Researcher: The target is an aldoketomutase from a Porticoccaceae bacterium: MSTYLTATGIAVSDLDASTNFYKEILGMVVHRTITLDIMVENILGFDGVRGTAILLMQYHDKRNCKDLPTKLVFNVPDVRSIIETARAANVDIYKEAAEYESMGGSIIGLIKDPDGYLIELMQKPAKK

The starting binder is a nanobody: QVQLVESGGGLVQPGGSLRLSCAASGSDITFNIMGWYRQAPGEQRESVASMLSSGTANYADSVKGRFTISRDNAKNTVALQMNSLKPEDTAVYYCHAIYWKNQLPLFYWGQGTQVTVSS

Computed backbone of the complex, before any changes:
Amino acid sequence: MSTYLTATGIAVSDLDASTNFYKEILGMVVHRTITLDIMVENILGFDGVRGTAILLMQYHDKRNCKDLPTKLVFNVPDVRSIIETARAANVDIYKEAAEYESMGGSIIGLIKDPDGYLIELMQKPAKK
Amino acid sequence: QVQLVESGGGLVQPGGSLRLSCAASGSDITFNIMGWYRQAPGEQRESVASMLSSGTANYADSVKGRFTISRDNAKNTVALQMNSLKPEDTAVYYCHAIYWKNQLPLFYWGQGTQVTVSS
Repeated sequence: MSTYLTATGIAVSDLDASTNFYKEILGMVVHRTITLDIMVENILGFDGVRGTAILLMQYHDKRNCKDLPTKLVFNVPDVRSIIETARAANVDIYKEAAEYESMGGSIIGLIKDPDGYLIELMQKPAKK
Repeated sequence: QVQLVESGGGLVQPGGSLRLSCAASGSDITFNIMGWYRQAPGEQRESVASMLSSGTANYADSVKGRFTISRDNAKNTVALQMNSLKPEDTAVYYCHAIYWKNQLPLFYWGQGTQVTVSS
């Protein structure tokens, strides 16, 4: 047995709205809902893919969730398709998809979630 | 095979109203996103309004308060009520839908319907 990061949590102002965003814009699925005394949280990941989960946490007491300086980074098969999904849903496109030679030709784009959390989308370059 | 069919376009005076409708056929899937794009001559296509399967609606700033999107998941239909129309709203309006299959978003488009706002 070894130590590893299972999940990271972010506080959200509206659990249903945020859960729907990650499901519909990024194609994530809800693995589990946990109700605690202080919050309700949804555990999200990708179906059939091993990786770190995201906990979307809605505290029962009000918390400031707006524009916190937190970034999520996703490795995705097609950044441009996800950017177009976000555009169709009128999501804030923080940075259009572009290729970066300094990153080995990776394609990177950025969007914001409903609370303003920055989401970086990264696609490895195609092999030659 | 999925097909999206728009209806309801036409010619209307400034300040008037139109209701666009779009029906999906060829599958009983529930689309993750249904919505409307528009394209005016010489312009790029822009997203006007969208609705997630959950009922969450989003709008372009230029149409907020004037346009209302609705959808019926059971019938696979989406509609756009357009009020207080302006000449700037003149465009071809396209229905679109997105469905997530195995972590890949699949895009579907209608043929477009012309909306003309003119005196």

How does it sit?

Modeller: Every structure and binding effect here is computed, not measured. Numbering is sequential along each chain, with no antibody scheme.

The nanobody covers two helical stretches of the target, around Glu24 and Thr85. Its Asn32 and Ser53 hydrogen-bond to target Glu24, and Ser54 to Asn20. Framework Tyr37 and Ser47 meet target Ala88, while Ser50 and Asn58 reach Ala89 and Asn90. In CDR3, Trp100 lies against target residues 24 to 27 and Ile82, with Ile98, Pro105 and Phe107 along the second helix. This design is the first template, the running best on which each variant is built.

Researcher: Does S53G+N58Q make it bind better?

Modeller: No, predicted binding is worse. Both mutations are in CDR2. Glycine removes the hydroxyl that bonded to target Glu24, and glutamine lengthens the side chain that bonded to target Ala89's backbone. The variant has no reliable pose, so its contacts are unknown.

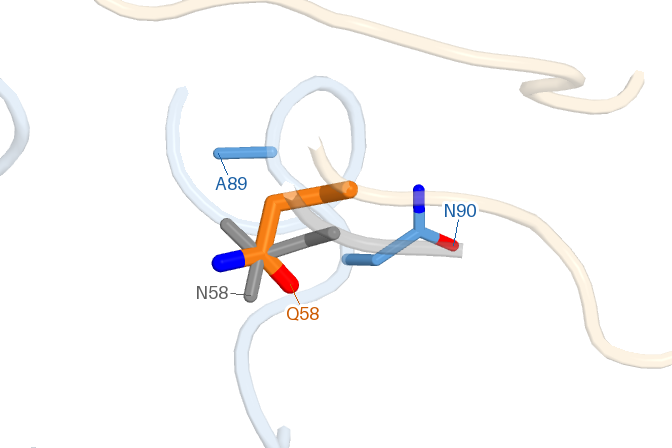
N58Q beside target Ala89 and Asn90, with the old side chain gray, the new one orange and target residues blue. Dashes in these pictures mark polar contacts in a single prediction; only those that persist from model to model count as bonds in the text.

Researcher: How does I29F+S53K look for binding?

Modeller: Very promising: predicted binding improves greatly, and this becomes the template. Position 29, in CDR1, makes no lasting target contact before or after. Lys53 gives up serine's hydrogen bond and only grazes target Glu24, while binder Ile33 comes to rest against that glutamate. A positive charge near an acid may help, but neither mutation can be credited separately.

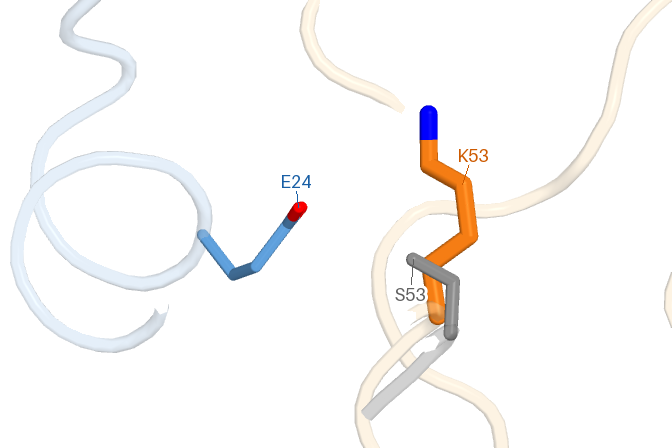
S53K beside target Glu24.

Researcher: What does Y99V+Q103G do to the bound state?

Modeller: It is predicted to be destabilised. In CDR3, neither residue at 99 steadily touches the target. Gln103 rested on target Phe46, whereas glycine just brushes Pro77. Binder Ile33 also leaves target Glu24, suggesting effects beyond the mutated loop.

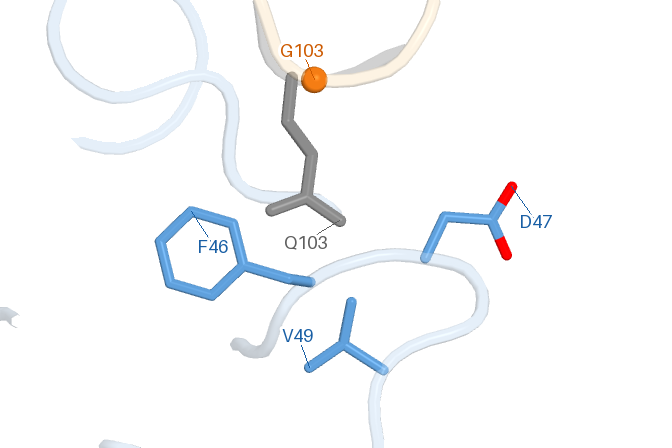
Q103G near target Phe46, Asp47 and Val49.

Researcher: Does I33V+S54K improve binding?

Modeller: No, predicted binding is far worse. The shorter Val33 in CDR1 meets target Ala89 instead of Glu24. Lys54 in CDR2 still touches target Asn20 but loses serine's hydrogen bond. Binder Ser50 gains a backbone bond to Asn90, while Phe107 leaves target Ser81. Loosening the hold on the first helix may be the cost.

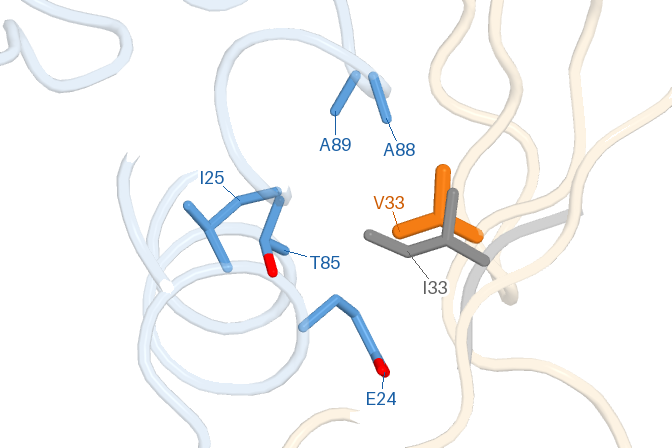
I33V among target Glu24, Ile25, Thr85, Ala88 and Ala89.

Researcher: How does S54T+P105R look?

Modeller: Very poor; modelled binding deteriorates sharply. Thr54 also touches target Asn20 without bonding to it. Arg105 keeps proline's contact with target Ser81 and adds hydrogen bonds to Thr85 and the Ile25 backbone. However, binder Trp100 gains Thr85 while losing Leu26 and its bond to the Glu24 backbone, and binder Ile33 leaves Glu24. The long arginine may win its bonds by displacing the tryptophan.

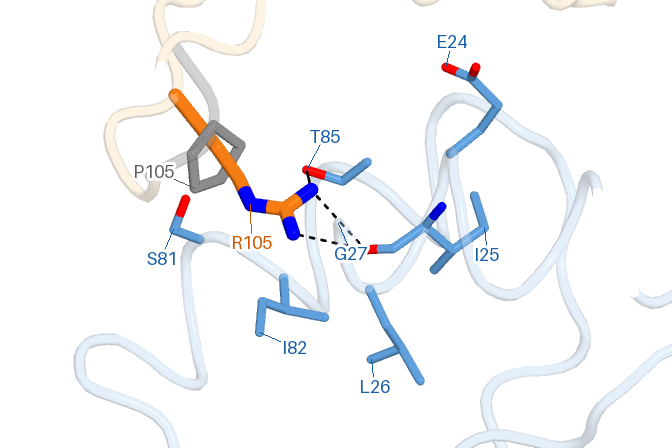
P105R near target Ile25, Ser81 and Thr85.

Researcher: How would you characterise the impact of I98N+Q103I?

Modeller: The computed bound state is strongly destabilised. Asparagine puts a polar amide where Ile98 pressed on target Thr85, and isoleucine puts a branched chain where Gln103 met target Phe46. With no dependable pose, I can't say which matters more.

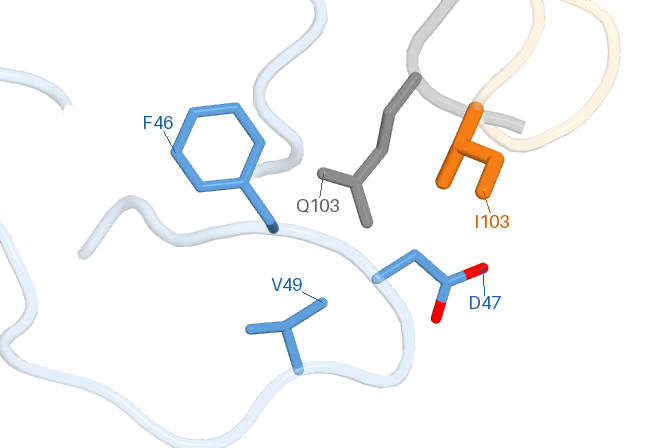
Q103I near target Phe46, Asp47 and Val49, with the variant laid onto the template's pose.

Researcher: Does S50H+W100Y bind better?

Modeller: No, it is expected to bind far worse. The small Ser50 bonded to target Asn90 and the Ala89 backbone, where histidine may lack room. Trp100 bonded to target Glu24's backbone and covered Ile25, Leu26, Gly27 and Ile82. Tyrosine is smaller, with its donor placed differently. The placement is uncertain, so these are inferences.

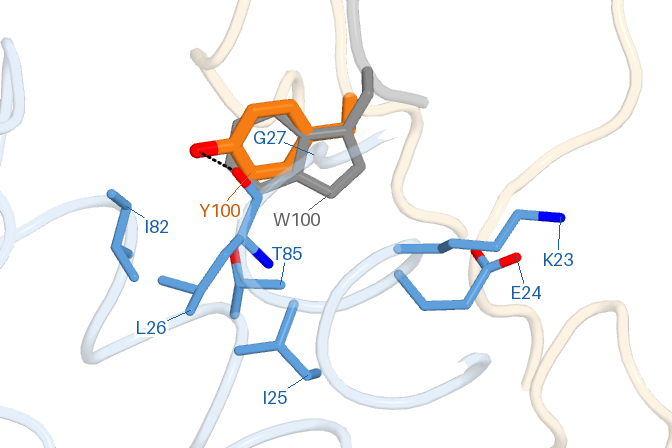
W100Y near target Glu24, Ile25, Leu26, Gly27 and Ile82.

Researcher: What is the outlook for I98N+F107W?

Modeller: Poor, with a large predicted loss. Ile98 and Phe107 both rested on target Thr85, and Phe107 also spanned Ser81 and Glu84. Making one polar and the other bulkier could spoil that shared fit, though no clear pose emerges to show it.

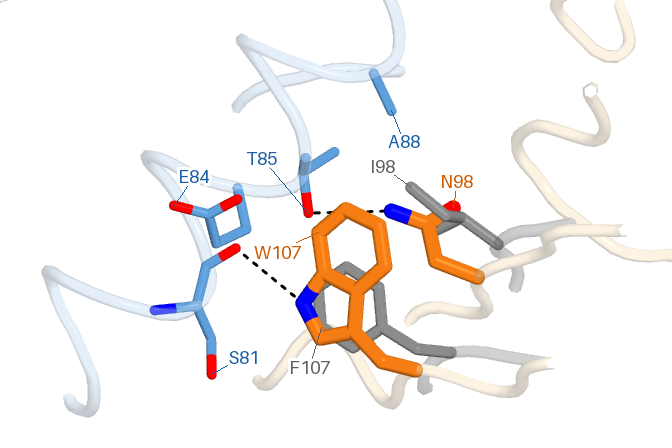
I98N and F107W near target Ser81, Glu84, Thr85 and Ala88.

Researcher: How does N58Y+Y59F affect the complex?

Modeller: It is greatly destabilised in the prediction. Asn58 bonded to target Ala89's backbone and touched Asn90, whereas tyrosine merely leans on Ala89. Position 59 skims Asn90 with or without its hydroxyl. The lost hydrogen bond is a plausible cause.

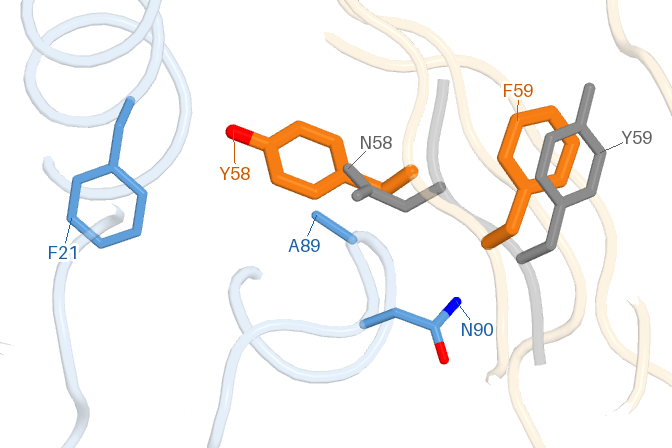
N58Y and Y59F near target Phe21, Ala89 and Asn90.

Researcher: Does I98L+W100Q raise affinity?

Modeller: No, predicted affinity falls steeply, and the pose is unresolved. Leucine keeps position 98 hydrophobic but changes the branching that met target Thr85. Glutamine can donate a hydrogen bond, but probably cannot replace tryptophan's broad surface against target Ile25 and Ile82.

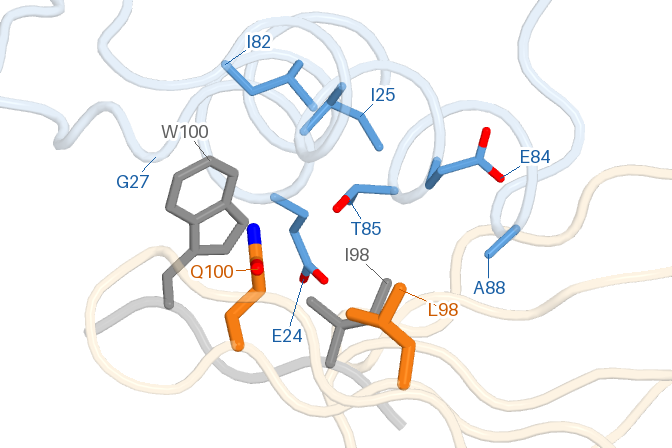
I98L and W100Q near target Glu24, Ile25, Ile82 and Thr85.

Researcher: How does W100Y+Q103V look for binding?

Modeller: Much worse, by the prediction, with no trustworthy pose. Valine shortens the side chain that reached target Phe46, and tyrosine again replaces the indole beside target Ile25. The repeated losses suggest Trp100 matters, although each replacement comes with a second mutation.

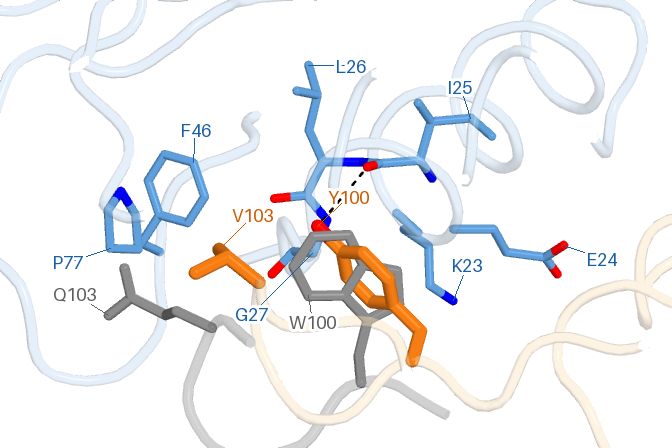
W100Y and Q103V near target Glu24, Ile25, Phe46 and Pro77.

Researcher: What is the effect of T30I+Q103G on the bound state?

Modeller: It is modelled as less stable. Position 30 in CDR1 has no persistent target contact either way, and Gly103 gives up target Phe46 without finding a steady replacement. Nothing visible offsets that loss, though Ile30 could contribute indirectly.

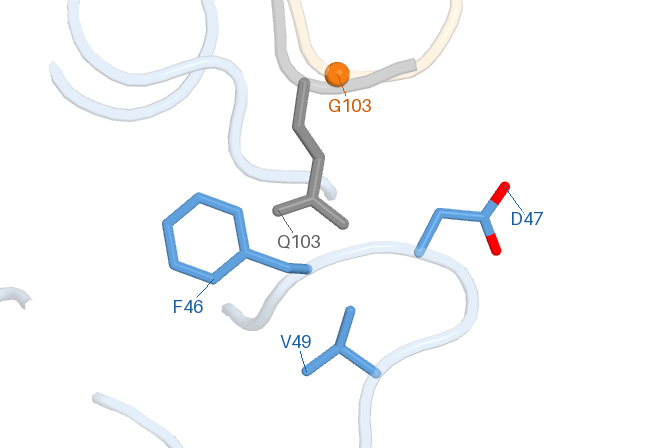
Q103G near target Phe46, Asp47 and Val49.

Researcher: Does K53E+Y59F strengthen binding?

Modeller: No, predicted binding drops sharply. Lys53 lay near target Glu24, so glutamate would bring like charges together. Tyr59 only skimmed target Asn90. Repulsion fits the earlier gain with lysine, but the pose is unreliable and Y59F may share the blame.

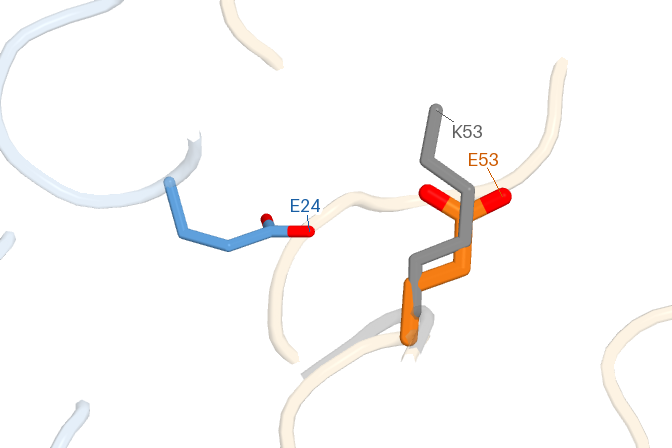
K53E beside target Glu24.

Researcher: How promising is I98F+F107W?

Modeller: Predicted binding deteriorates badly. Both side chains that met target Thr85 grow larger and may crowd each other against the helix. Without a settled pose, that remains a guess.

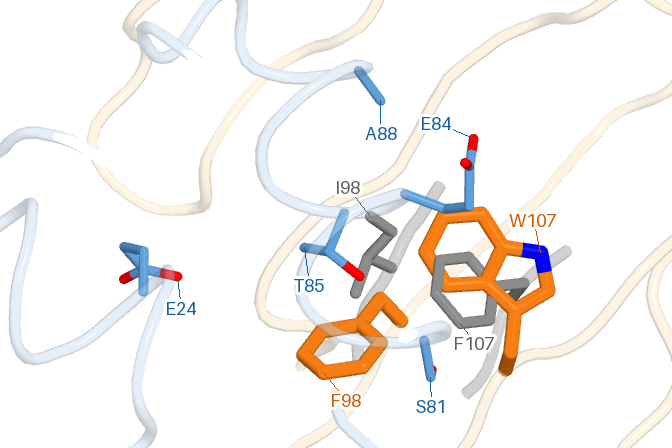
I98F and F107W near target Ser81, Glu84, Thr85 and Ala88.

Researcher: How would you characterise L52Y+Q103G?

Modeller: The predicted bound state is stabilised, and this becomes the template. Leu52 in CDR2 touched target Asn20 and Glu24; tyrosine keeps both and reaches the hydrophobic Phe21 and Ile25. Gly103 trades target Phe46 for a faint touch on Pro77, which binder Leu104 now contacts. Binder Asn58 shifts its packing from Asn90 to Ala89. Since Q103G appeared in two weaker variants, the aromatic ring is the likelier source of the gain, though it is not isolated.

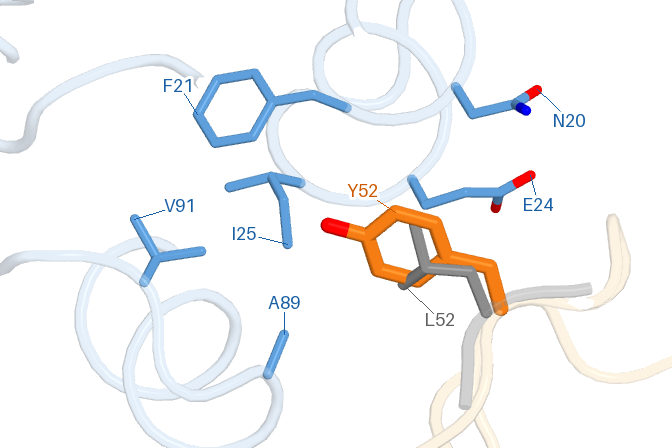
L52Y among target Asn20, Phe21, Glu24 and Ile25.

Researcher: Does T56I+I98E bind better?

Modeller: No, far worse in the prediction. Ile56 in CDR2 makes fuller contact with target Asn20, Glu98 adds a hydrogen bond to Thr85, and binder Tyr52 gains Ala89. But binder Phe107 loses Thr85. Partly burying a carboxylate near target Glu84 may cost more than the bond returns.

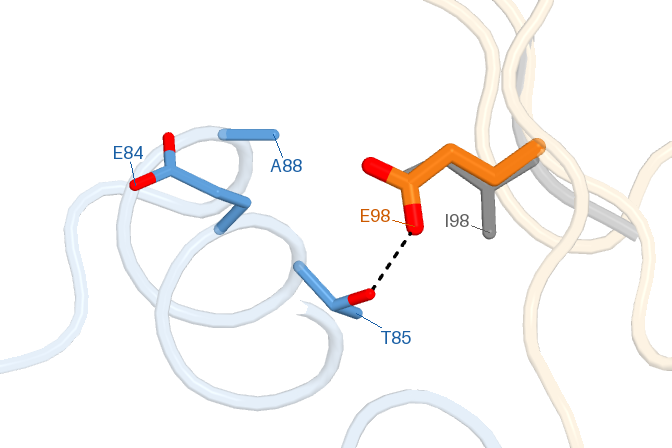
I98E near target Glu84, Thr85 and Ala88.

Researcher: How does I33F+L104R look?

Modeller: Very poor; computed binding falls a long way, and no pose is convincing. Phenylalanine may be too large where Ile33 met target Glu24, and arginine puts a charge where Leu104 rested on the nonpolar target Pro77.

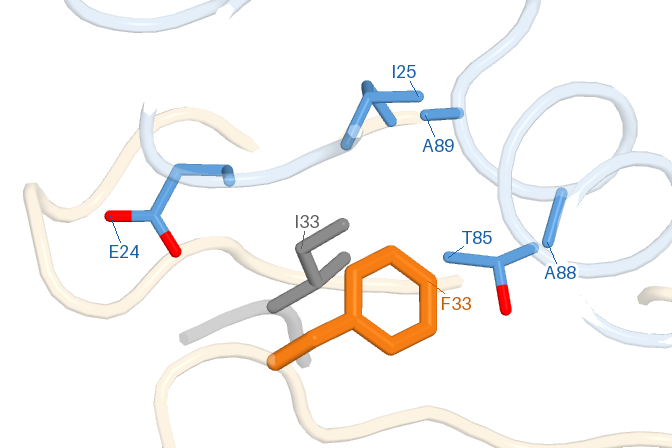
I33F near target Glu24, Ile25, Thr85, Ala88 and Ala89.

Researcher: Which design is best overall?

Modeller: The one carrying I29F+L52Y+S53K+Q103G, which has a confidently modelled interface and far better predicted binding than the start: QVQLVESGGGLVQPGGSLRLSCAASGSDFTFNIMGWYRQAPGEQRESVASMYKSGTANYADSVKGRFTISRDNAKNTVALQMNSLKPEDTAVYYCHAIYWKNGLPLFYWGQGTQVTVSS

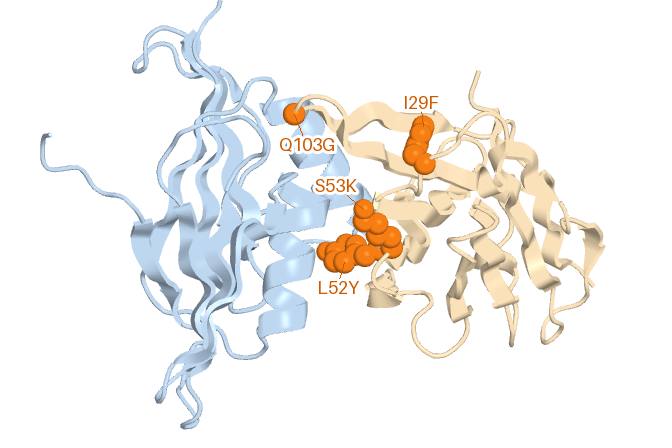
The final complex, with the target pale blue, the binder pale orange and side chains that differ from the start as orange spheres.

Researcher: What does this target want from a binder?

Modeller: The predictions favor close coverage of both helices. On the first, they favor tryptophan at binder position 100 beside target Ile25 and Ile82, and tyrosine at 52 reaching Phe21. Target Glu24 is met by Asn32's hydrogen bond, the medium-sized Ile33 and the positive Lys53, while Ser54 bonds to target Asn20.

On the second, they favor the hydrophobic Ile98, Pro105 and Phe107 along target Ser81, Glu84 and Thr85, with Leu104 on nearby Pro77. Compact polar side chains at binder positions 47, 50 and 58 suit target Ala88 and Ala89.

They disfavor replacing Trp100, an acid at 53, polar or bulkier residues at 98, extra bulk at 50 or 107, and new hydrogen bonds that come at the expense of existing packing. Because all the mutations come in pairs, each single-position preference remains an inference.